Researcher: The target is a response regulator from Pseudomonas: MTDLVPASATSPPNVLIVEDESMIRELLTLYLEDWGACVTAVASADEGRDEILSRNWSLLLSDVQTPGVLNGVDLAWITSQQKPQTRIIVMSGYYEFAGRVLPEGAVFLPKPWPLTRLNEIITGELAKAVKVECTLAK

The starting antibody Fv, numbered sequentially along each chain, is: VH: QVQLVQSGAEVKKPGASVKVSCKAFGYTFTNYQIHWVRQAPGQGLEWVGWIFPIDGGTNYAQKFQGRVTMTRDTSISTAYMELSRLRSDDTAVYYCARFDAAYLYLDIWGQGTMVTVSS VL: DIQMTQSPSSVSASVGDRVTIACRASESIKKNLNWYQQRPGKAPQLLIYAADKLQSGVPSRFSGSGSGTDFTLTINSLQPEDFATYYCQQVYKYPLTFGGGTKLEIK

The two are predicted to dock like this:
Amino acid sequence: MTDLVPASATSPPNVLIVEDESMIRELLTLYLEDWGACVTAVASADEGRDEILSRNWSLLLSDVQTPGVLNGVDLAWITSQQKPQTRIIVMSGYYEFAGRVLPEGAVFLPKPWPLTRLNEIITGELAKAVKVECTLAK
Amino acid sequence: QVQLVQSGAEVKKPGASVKVSCKAFGYTFTNYQIHWVRQAPGQGLEWVGWIFPIDGGTNYAQKFQGRVTMTRDTSISTAYMELSRLRSDDTAVYYCARFDAAYLYLDIWGQGTMVTVSS
Amino acid sequence: DIQMTQSPSSVSASVGDRVTIACRASESIKKNLNWYQQRPGKAPQLLIYAADKLQSGVPSRFSGSGSGTDFTLTINSLQPEDFATYYCQQVYKYPLTFGGGTKLEIK
């Protein structure tokens, strides 16, 4: 159930993936596309920032450690401030995250995650998401 | 008005420590990183590191790792930079600056704190 | 570390002149470059971010261009308040690094 969802509940969710390992990035992309989402996937939180600022998203799924000056925690805070409707999942090894705080409502998914746990978390968060119409990437 | 106000000038001997404060006004202190940048007399700008006030996370330039500690007190919207084992080439103006991670820039700067290290 | 090289280190110019300042990165930083102005005895102030975007409140006579490794700051129709030192800064990779500065002096 979504609190602020527009009347059109059939629009596919617009999902941004931030993951620097190409094999994992491809796996997550295929998984979410099979789920029925429109997916944009980037290799760094710096690129993720560009995408967050450029358009609206249903869900951000971000790794913490990525190349560049931003990490996934920084991106979560940017997203919560710039796009408060976007659901946020942050994936991290436990000690990479230790001592950091995510925005309220963001979900931490510790690595390694079995696919059943990933599916449970993603499905739960997408059920809460405001539906955002997919747009073609340029 | 958005501003950062720093503590006053310091004179220290080699081997001592200095702690510079940076108080934020007019914005939500915890929403932005605070970066520290120094400038030796007549010279350019050198990045020291940052602190994120919401959780106290830090990132230090390797040159300062082990000698710099950045902290904050969110109840008074104040960031701190402490530099230990001072030497004469640490003589500089130390600036704090607000970093907006959404746009990757330092948009509000403190007035600077002169730290002089002399025998 | 990404080294930022500014040229010239100083330039003399008159009010009304057009001045161009260069900044070169030792490796590609895409458009992750900022320009700051520092007047004598003052803190730096942001002028340009993302290589070519003008910060709010900055006069339109300032402009930035470039991508990759080569960047320029241009000041059209120089004004008396523009005599200052200018720094570029990369925000692509830690440690964040600044150029050595370009001092703009009145001729």
């Amino acid at each position: 159930m979504t609190d602020l969802v527009p009347a059109s509940a059939t629009s596919p969710p617009n999902v941004l993936i931030v993951e620097d390992e190409s094999m994992i990035r491809e796996l997550l992309t295929l998984y979410l596309e099979d789920w029925g989402a429109c997916v944009t996937a980037v290799a760094s939180a710096d690129e993720g920032r560009d995408e967050i600022l450029s358009r609206n998203w249903s869900l951000l799924l971000s790794d913490v450690q990525t190349p560049g000056v931003l990490n996934g925690v920084d991106l979560a805070w940017i997203t919560s401030q710039q796009k408060p409707q976007t659901r946020i999942i942050v994936m991290s090894g436990y000690y990479e995250f230790a001592g950091r705080v995510l925005p309220e409502g963001a979900v931490f998914l510790p690595k390694p995650w079995p696919l059943t746990r990933l599916n449970e978390i993603i499905t739960g968060e997408l059920a809460k998401a405001v539906k955002v119409e997919c747009t073609l990437a340029k | 008005q958005v501003q950062l106000v720093q503590s006053g000038a310091e004179v220290k001997k080699p081997g001592a420590s200095v702690k510079v404060s940076c108080k934020a006004f007019g914005y939500t202190f915890t929403n932005y990183q605070i970066h520290w940048v120094r400038q030796a007399p007549g010279q350019g700008l050198e990045w020291v590191g940052w602190i994120f006030p919401i959780d106290g996370g830090t990132n230090y330039a390797q040159k300062f790792q082990g000698r710099v500690t950045m902290t904050r007190d969110t109840s008074i919207s104040t960031a701190y930079m402490e530099l230990s084992r001072l030497r004469s080439d640490d003589t500089a103006v130390y600036y704090c600056a607000r970093f907006d991670a959404a746009y990757l820039y330092l948009d509000i700067w403190g007035q600077g704190t002169m730290v002089t290290v002399s025998s | 570390d990404i080294q930022m090289t500014q040229s010239p280190s100083s330039v003399s110019a008159s009010v009304g002149d057009r001045v161009t300042i260069a900044c070169r990165a030792s490796e590609s930083i895409k458009k992750n470059l900022n320009w700051y102005q520092q007047r004598p005895g003052k803190a730096p102030q942001l002028l340009i971010y993302a290589a070519d975007k003008l910060q709010s409140g900055v006069p339109s006579r300032f402009s930035g261009s470039g991508s990759g490794t080569d960047f320029t700051l241009t000041i059209n129709s120089l004004q008396p308040e523009d005599f200052a030192t200018y720094y570029c800064q990369q925000v692509y990779k830690y440690p964040l690094t600044f150029g050595g500065g370009t001092k703009l002096e009145i001729k």

Modeller: Every structure and outcome here comes from a prediction model, with nothing measured in a lab.

Researcher: Light L96Y: good idea or bad idea for binding?

Modeller: Bad idea; predicted binding drops sharply. Light L96, in CDR-L3, only grazes target V69, and with tyrosine there the antibody cannot be placed reliably. The ring may need more room than the site offers.

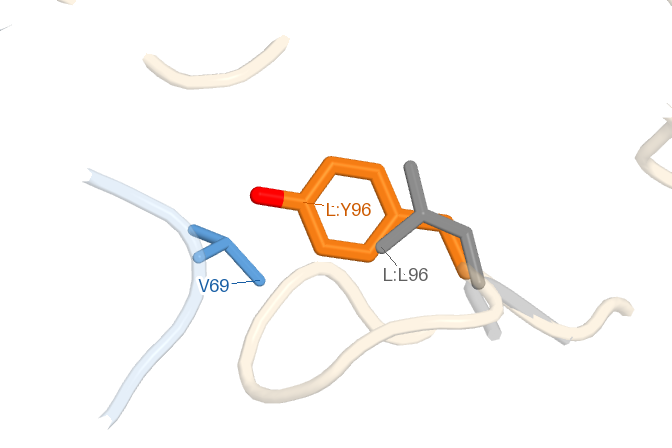
Light L96Y laid onto the earlier pose near target V69, with the old side chain gray, the new one orange and the target blue. These views use one predicted model apiece and draw its polar contacts as dashes; the text goes by what most predictions agree on, which may be fewer bonds.

Researcher: Does heavy F52R hold the target more firmly than the best design so far?

Modeller: No, far less firmly, as modelled. Heavy F52, in CDR-H2, rests against W77 on a target helix. Arginine yields no trustworthy arrangement, perhaps because a flexible, charged chain poorly replaces that aromatic contact.

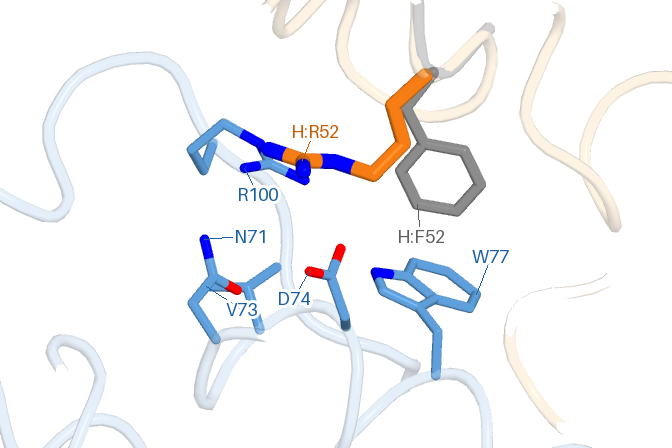
Heavy F52R laid onto the earlier pose near target D74, W77 and R100.

Researcher: Light Y94W would impair recognition. True?

Modeller: True, predicted recognition is impaired. Both rings lie against target loop residue V69 and hydrogen-bond to its backbone, so the contacts don't explain the loss.

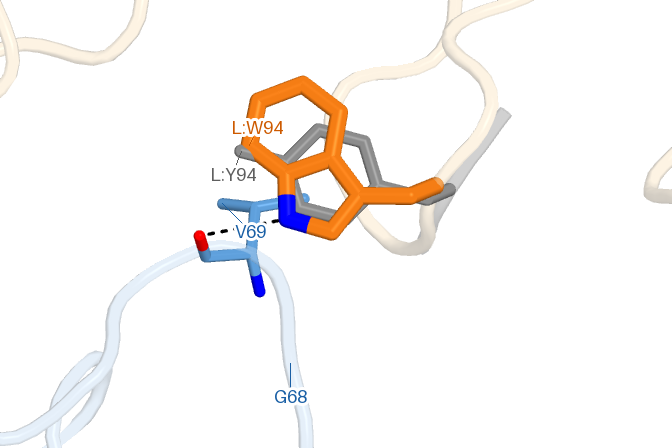
Light Y94W beside target G68 and V69.

Researcher: Is heavy F52V a gain or a loss?

Modeller: A predicted loss. Valine gives up the contact with target W77 and merely brushes target R100. Being hydrophobic seems insufficient here without the ring's reach.

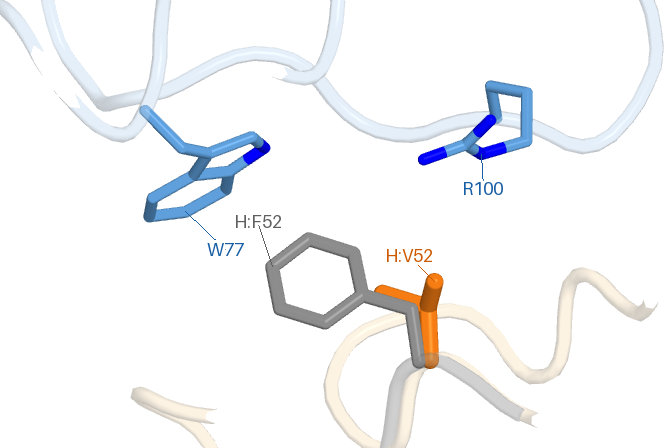
Heavy F52V with target W77 and R100.

Researcher: Heavy Y103T: good idea or bad?

Modeller: Bad; computed binding falls steeply. This CDR-H3 tyrosine lightly touches target R49, L53 and Q82, while threonine keeps only the touch on R49. Such faint contacts hardly explain so large a drop, though the ring might also support the loop's shape.

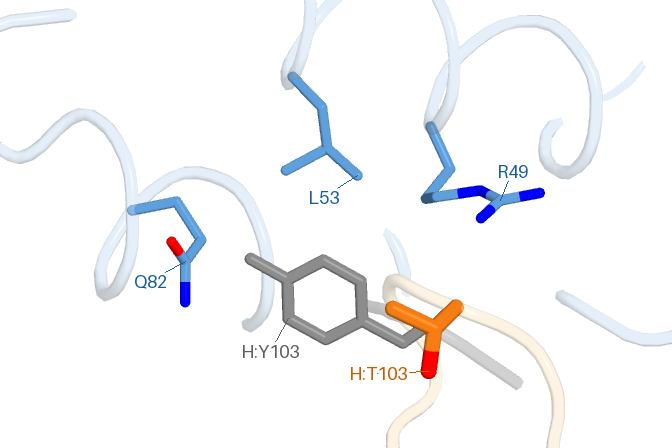
Heavy Y103T with target R49, L53 and Q82.

Researcher: Is the target bound more firmly with heavy A102Y?

Modeller: No, much less firmly in the prediction. Heavy A102 sits against target Q82, and its backbone hydrogen-bonds to target R49. Tyrosine leaves the binding geometry uncertain, which suggests that this close approach needs a small side chain.

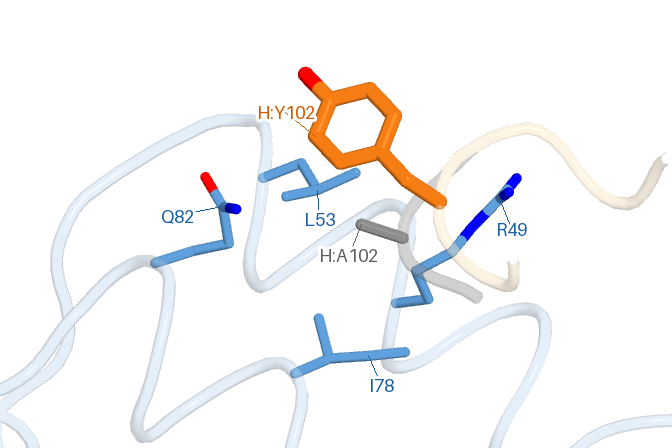
Heavy A102Y with target R49, L53, I78 and Q82.

Researcher: Heavy I54F would impair recognition. True?

Modeller: True, and the predicted damage is large. Isoleucine, in CDR-H2, leans on target W77. Phenylalanine keeps that contact and adds target V101, so lost contacts are not the explanation. Its bulk may strain the fit.

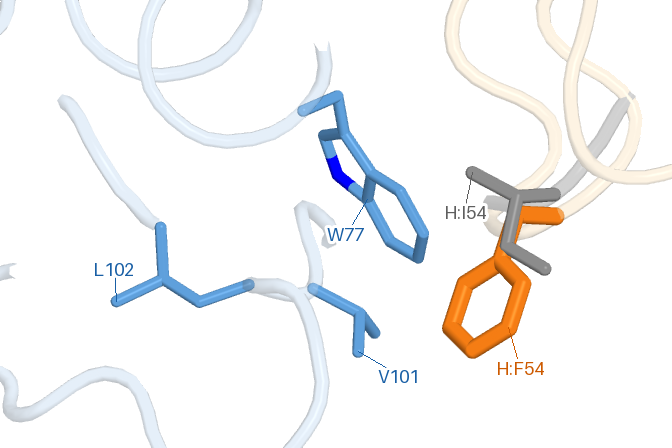
Heavy I54F with target W77, V101 and L102.

Researcher: And heavy I54V, gain or loss?

Modeller: A predicted gain, and the first swap carried forward. Valine also keeps target W77 and adds V101. Since phenylalanine reaches the same residues and fares badly, I infer that the smaller size lets the loop settle more comfortably.

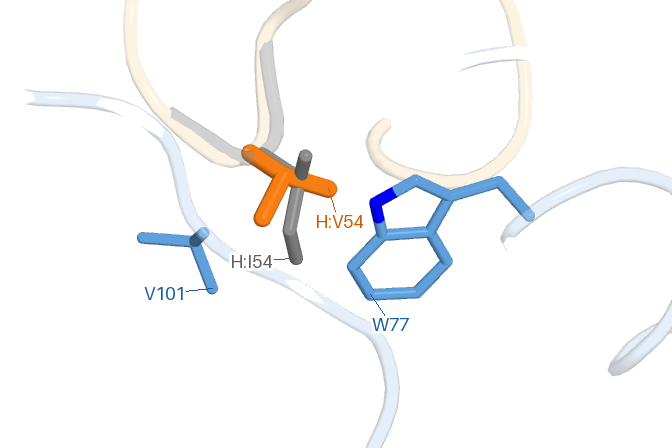
Heavy I54V with target W77 and V101.

Researcher: On that design, is heavy D55E a good idea or a bad one?

Modeller: Bad; expected affinity drops. Aspartate lies against target loop residues R100 and V101, forming a salt bridge with R100 and a hydrogen bond to the V101 backbone. Glutamate keeps everything except that hydrogen bond. The charge is unchanged, but the extra carbon probably moves the carboxylate out of position.

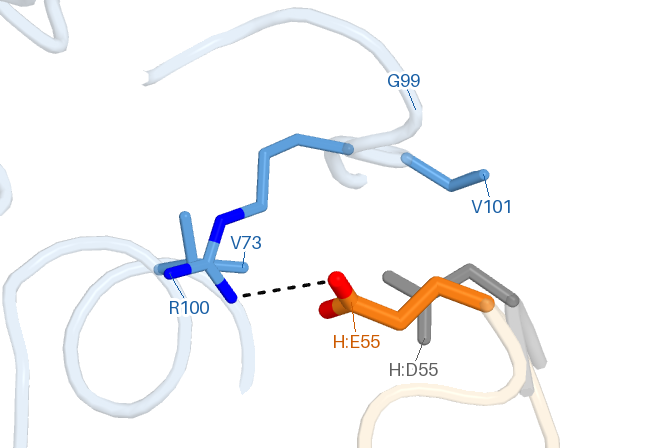
Heavy D55E with target G99, R100 and V101.

Researcher: Does heavy N31R give a firmer hold than the best design so far?

Modeller: No, about as firm by prediction, so asparagine stays. Heavy N31, in CDR-H1, contacts target Q81 and hydrogen-bonds to it through its own backbone. Arginine keeps the contact and loses the bond, at no evident net cost.

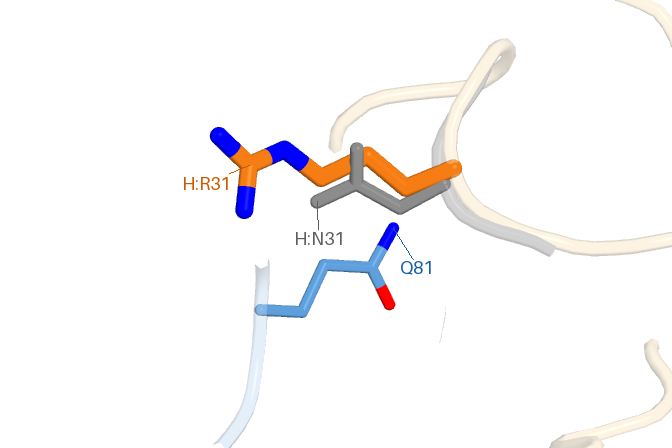
Heavy N31R beside target Q81.

Researcher: Heavy N31S would impair recognition. True?

Modeller: Not true; predicted recognition stays steady, and asparagine again remains. Serine keeps the backbone hydrogen bond to target Q81 but gives up the packing. This position appears to tolerate quite different side chains.

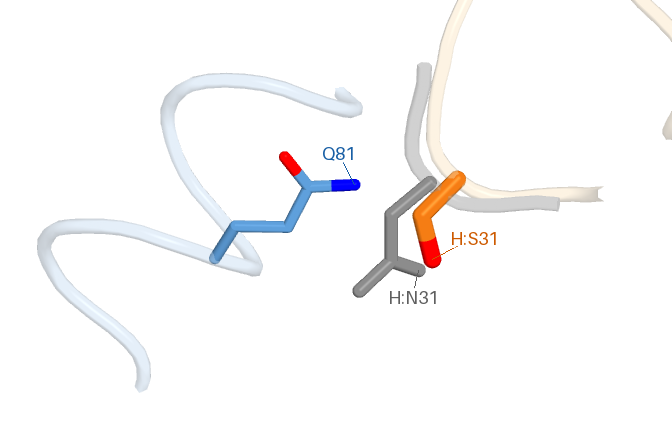
Heavy N31S beside target Q81.

Researcher: Is heavy L104G a gain or a loss?

Modeller: A large predicted loss. This CDR-H3 leucine nestles against target R49 and L70, whereas glycine scarcely reaches R49. The backbone of heavy A101 gains a hydrogen bond to target R49, but that apparently cannot make up for the missing hydrophobic side chain. Glycine may also loosen the loop.

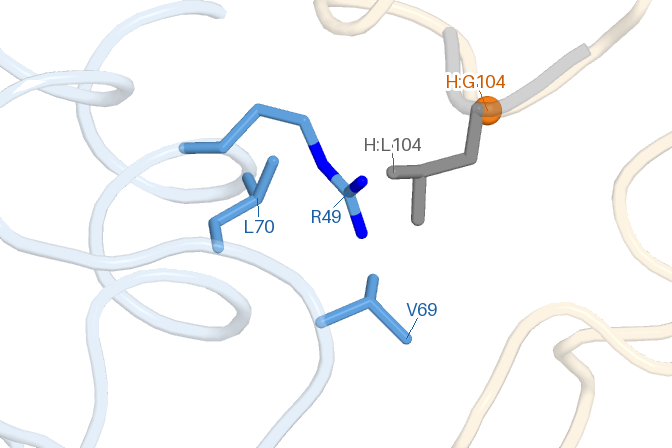
Heavy L104G with target R49, V69 and L70.

Researcher: Heavy A101M: good idea or bad?

Modeller: Good idea; predicted affinity rises, and this swap joins heavy I54V in the best design so far. Alanine meets only target I78, while methionine also reaches target L70 and D74. Its long, flexible, nonpolar chain plausibly fills space between the target's loop and helix.

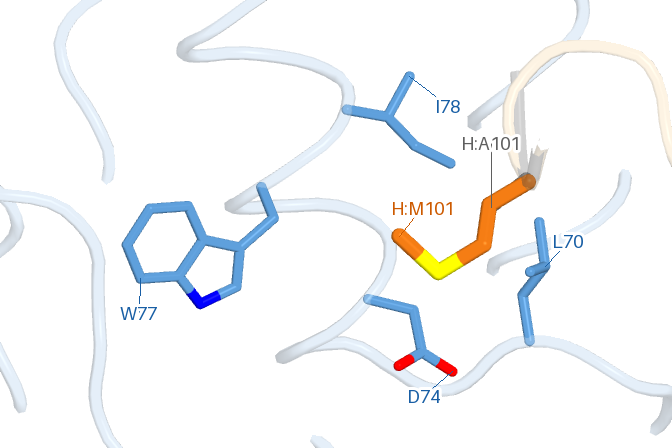
Heavy A101M with target L70, D74, W77 and I78.

Researcher: Does heavy L104Q leave the target more firmly bound than that?

Modeller: No, far less firmly in the model. At this step, leucine contacts target R49, V69 and L70. Glutamine stays against R49 and hydrogen-bonds to it, but loses V69 and L70. As with glycine, a new hydrogen bond seems a poor trade for nonpolar contact with that loop.

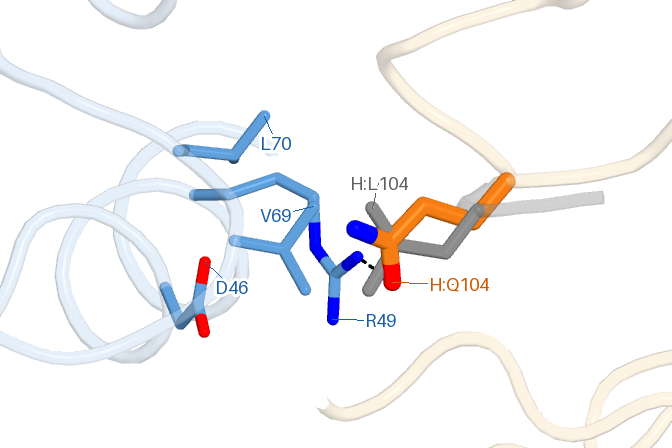
Heavy L104Q with target D46, R49, V69 and L70.

Researcher: Heavy M101E would impair recognition. True?

Modeller: True, predicted recognition suffers badly, so methionine stays. It fits against target L70, D74 and I78, while glutamate gives no dependable placement. A negative charge is probably unwelcome beside two hydrophobic residues and an aspartate.

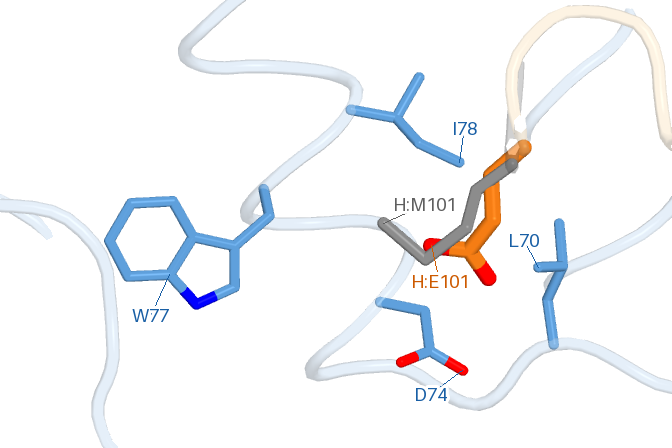
Heavy M101E laid onto the earlier pose near target L70, D74, W77 and I78.

Researcher: Is heavy G57A a gain or a loss?

Modeller: A predicted gain, and it is kept. This CDR-H2 glycine only skims target R100, while alanine settles against it. The added methyl group probably closes a small gap, and may also steady the loop.

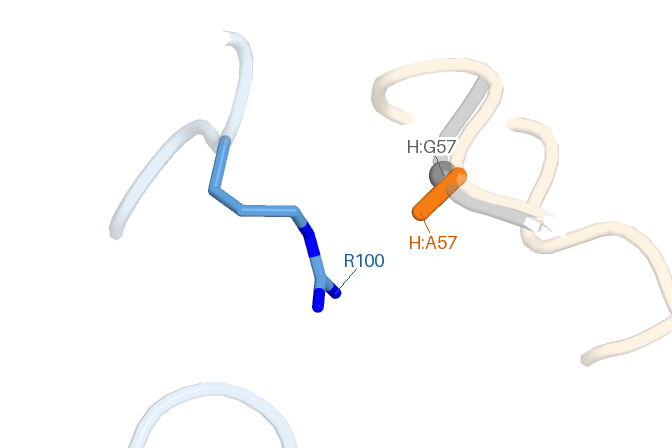
Heavy G57A beside target R100.

Researcher: Which design is best overall?

Modeller: The one carrying heavy I54V, G57A and A101M. Its predicted binding is far better than that of the starting design, and its interface is modelled with confidence: VH: QVQLVQSGAEVKKPGASVKVSCKAFGYTFTNYQIHWVRQAPGQGLEWVGWIFPVDGATNYAQKFQGRVTMTRDTSISTAYMELSRLRSDDTAVYYCARFDMAYLYLDIWGQGTMVTVSS VL: DIQMTQSPSSVSASVGDRVTIACRASESIKKNLNWYQQRPGKAPQLLIYAADKLQSGVPSRFSGSGSGTDFTLTINSLQPEDFATYYCQQVYKYPLTFGGGTKLEIK

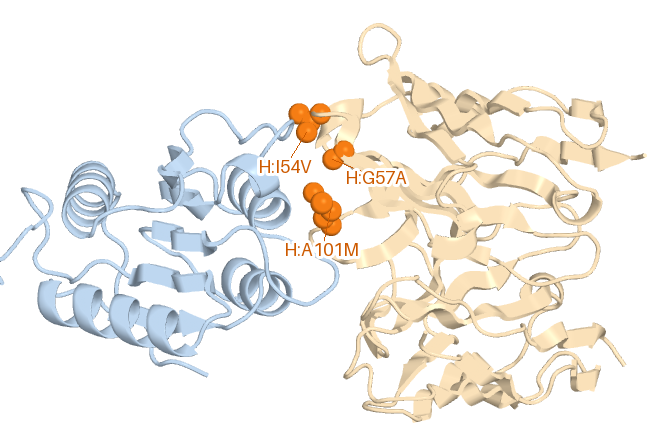
The whole final complex, with the target pale blue, the antibody pale orange and the side chains changed by heavy I54V, G57A and A101M as orange spheres.

Researcher: What does this target want from a binder?

Modeller: The predictions favor nonpolar side chains of closely matched size around a few polar anchors. In CDR-H2, that means an aromatic ring at heavy 52 and a compact valine at heavy 54, both against target W77. Heavy D55 supplies a short acid that reaches both target R100 and the V101 backbone, and heavy A57 adds contact with R100.

In CDR-H3, they favor a long nonpolar chain at heavy 101 against target L70, D74 and I78, and a small residue at heavy 102, beside target Q82 with its backbone bonded to R49. Heavy Y103 rests on target L53 in the final model, and heavy L104 covers target R49 and L70. Near target V69, they prefer light Y94 and L96 to the larger replacements tried. Heavy 31 accepts asparagine, arginine or serine about equally.

They disfavor bulky rings at heavy 54, heavy 102 and light 96, arginine or valine at heavy 52, a longer acid at heavy 55, and negative charge at heavy 101. They also argue against shrinking heavy Y103, or stripping heavy L104 of its hydrophobic side chain, even when a hydrogen bond comes in return.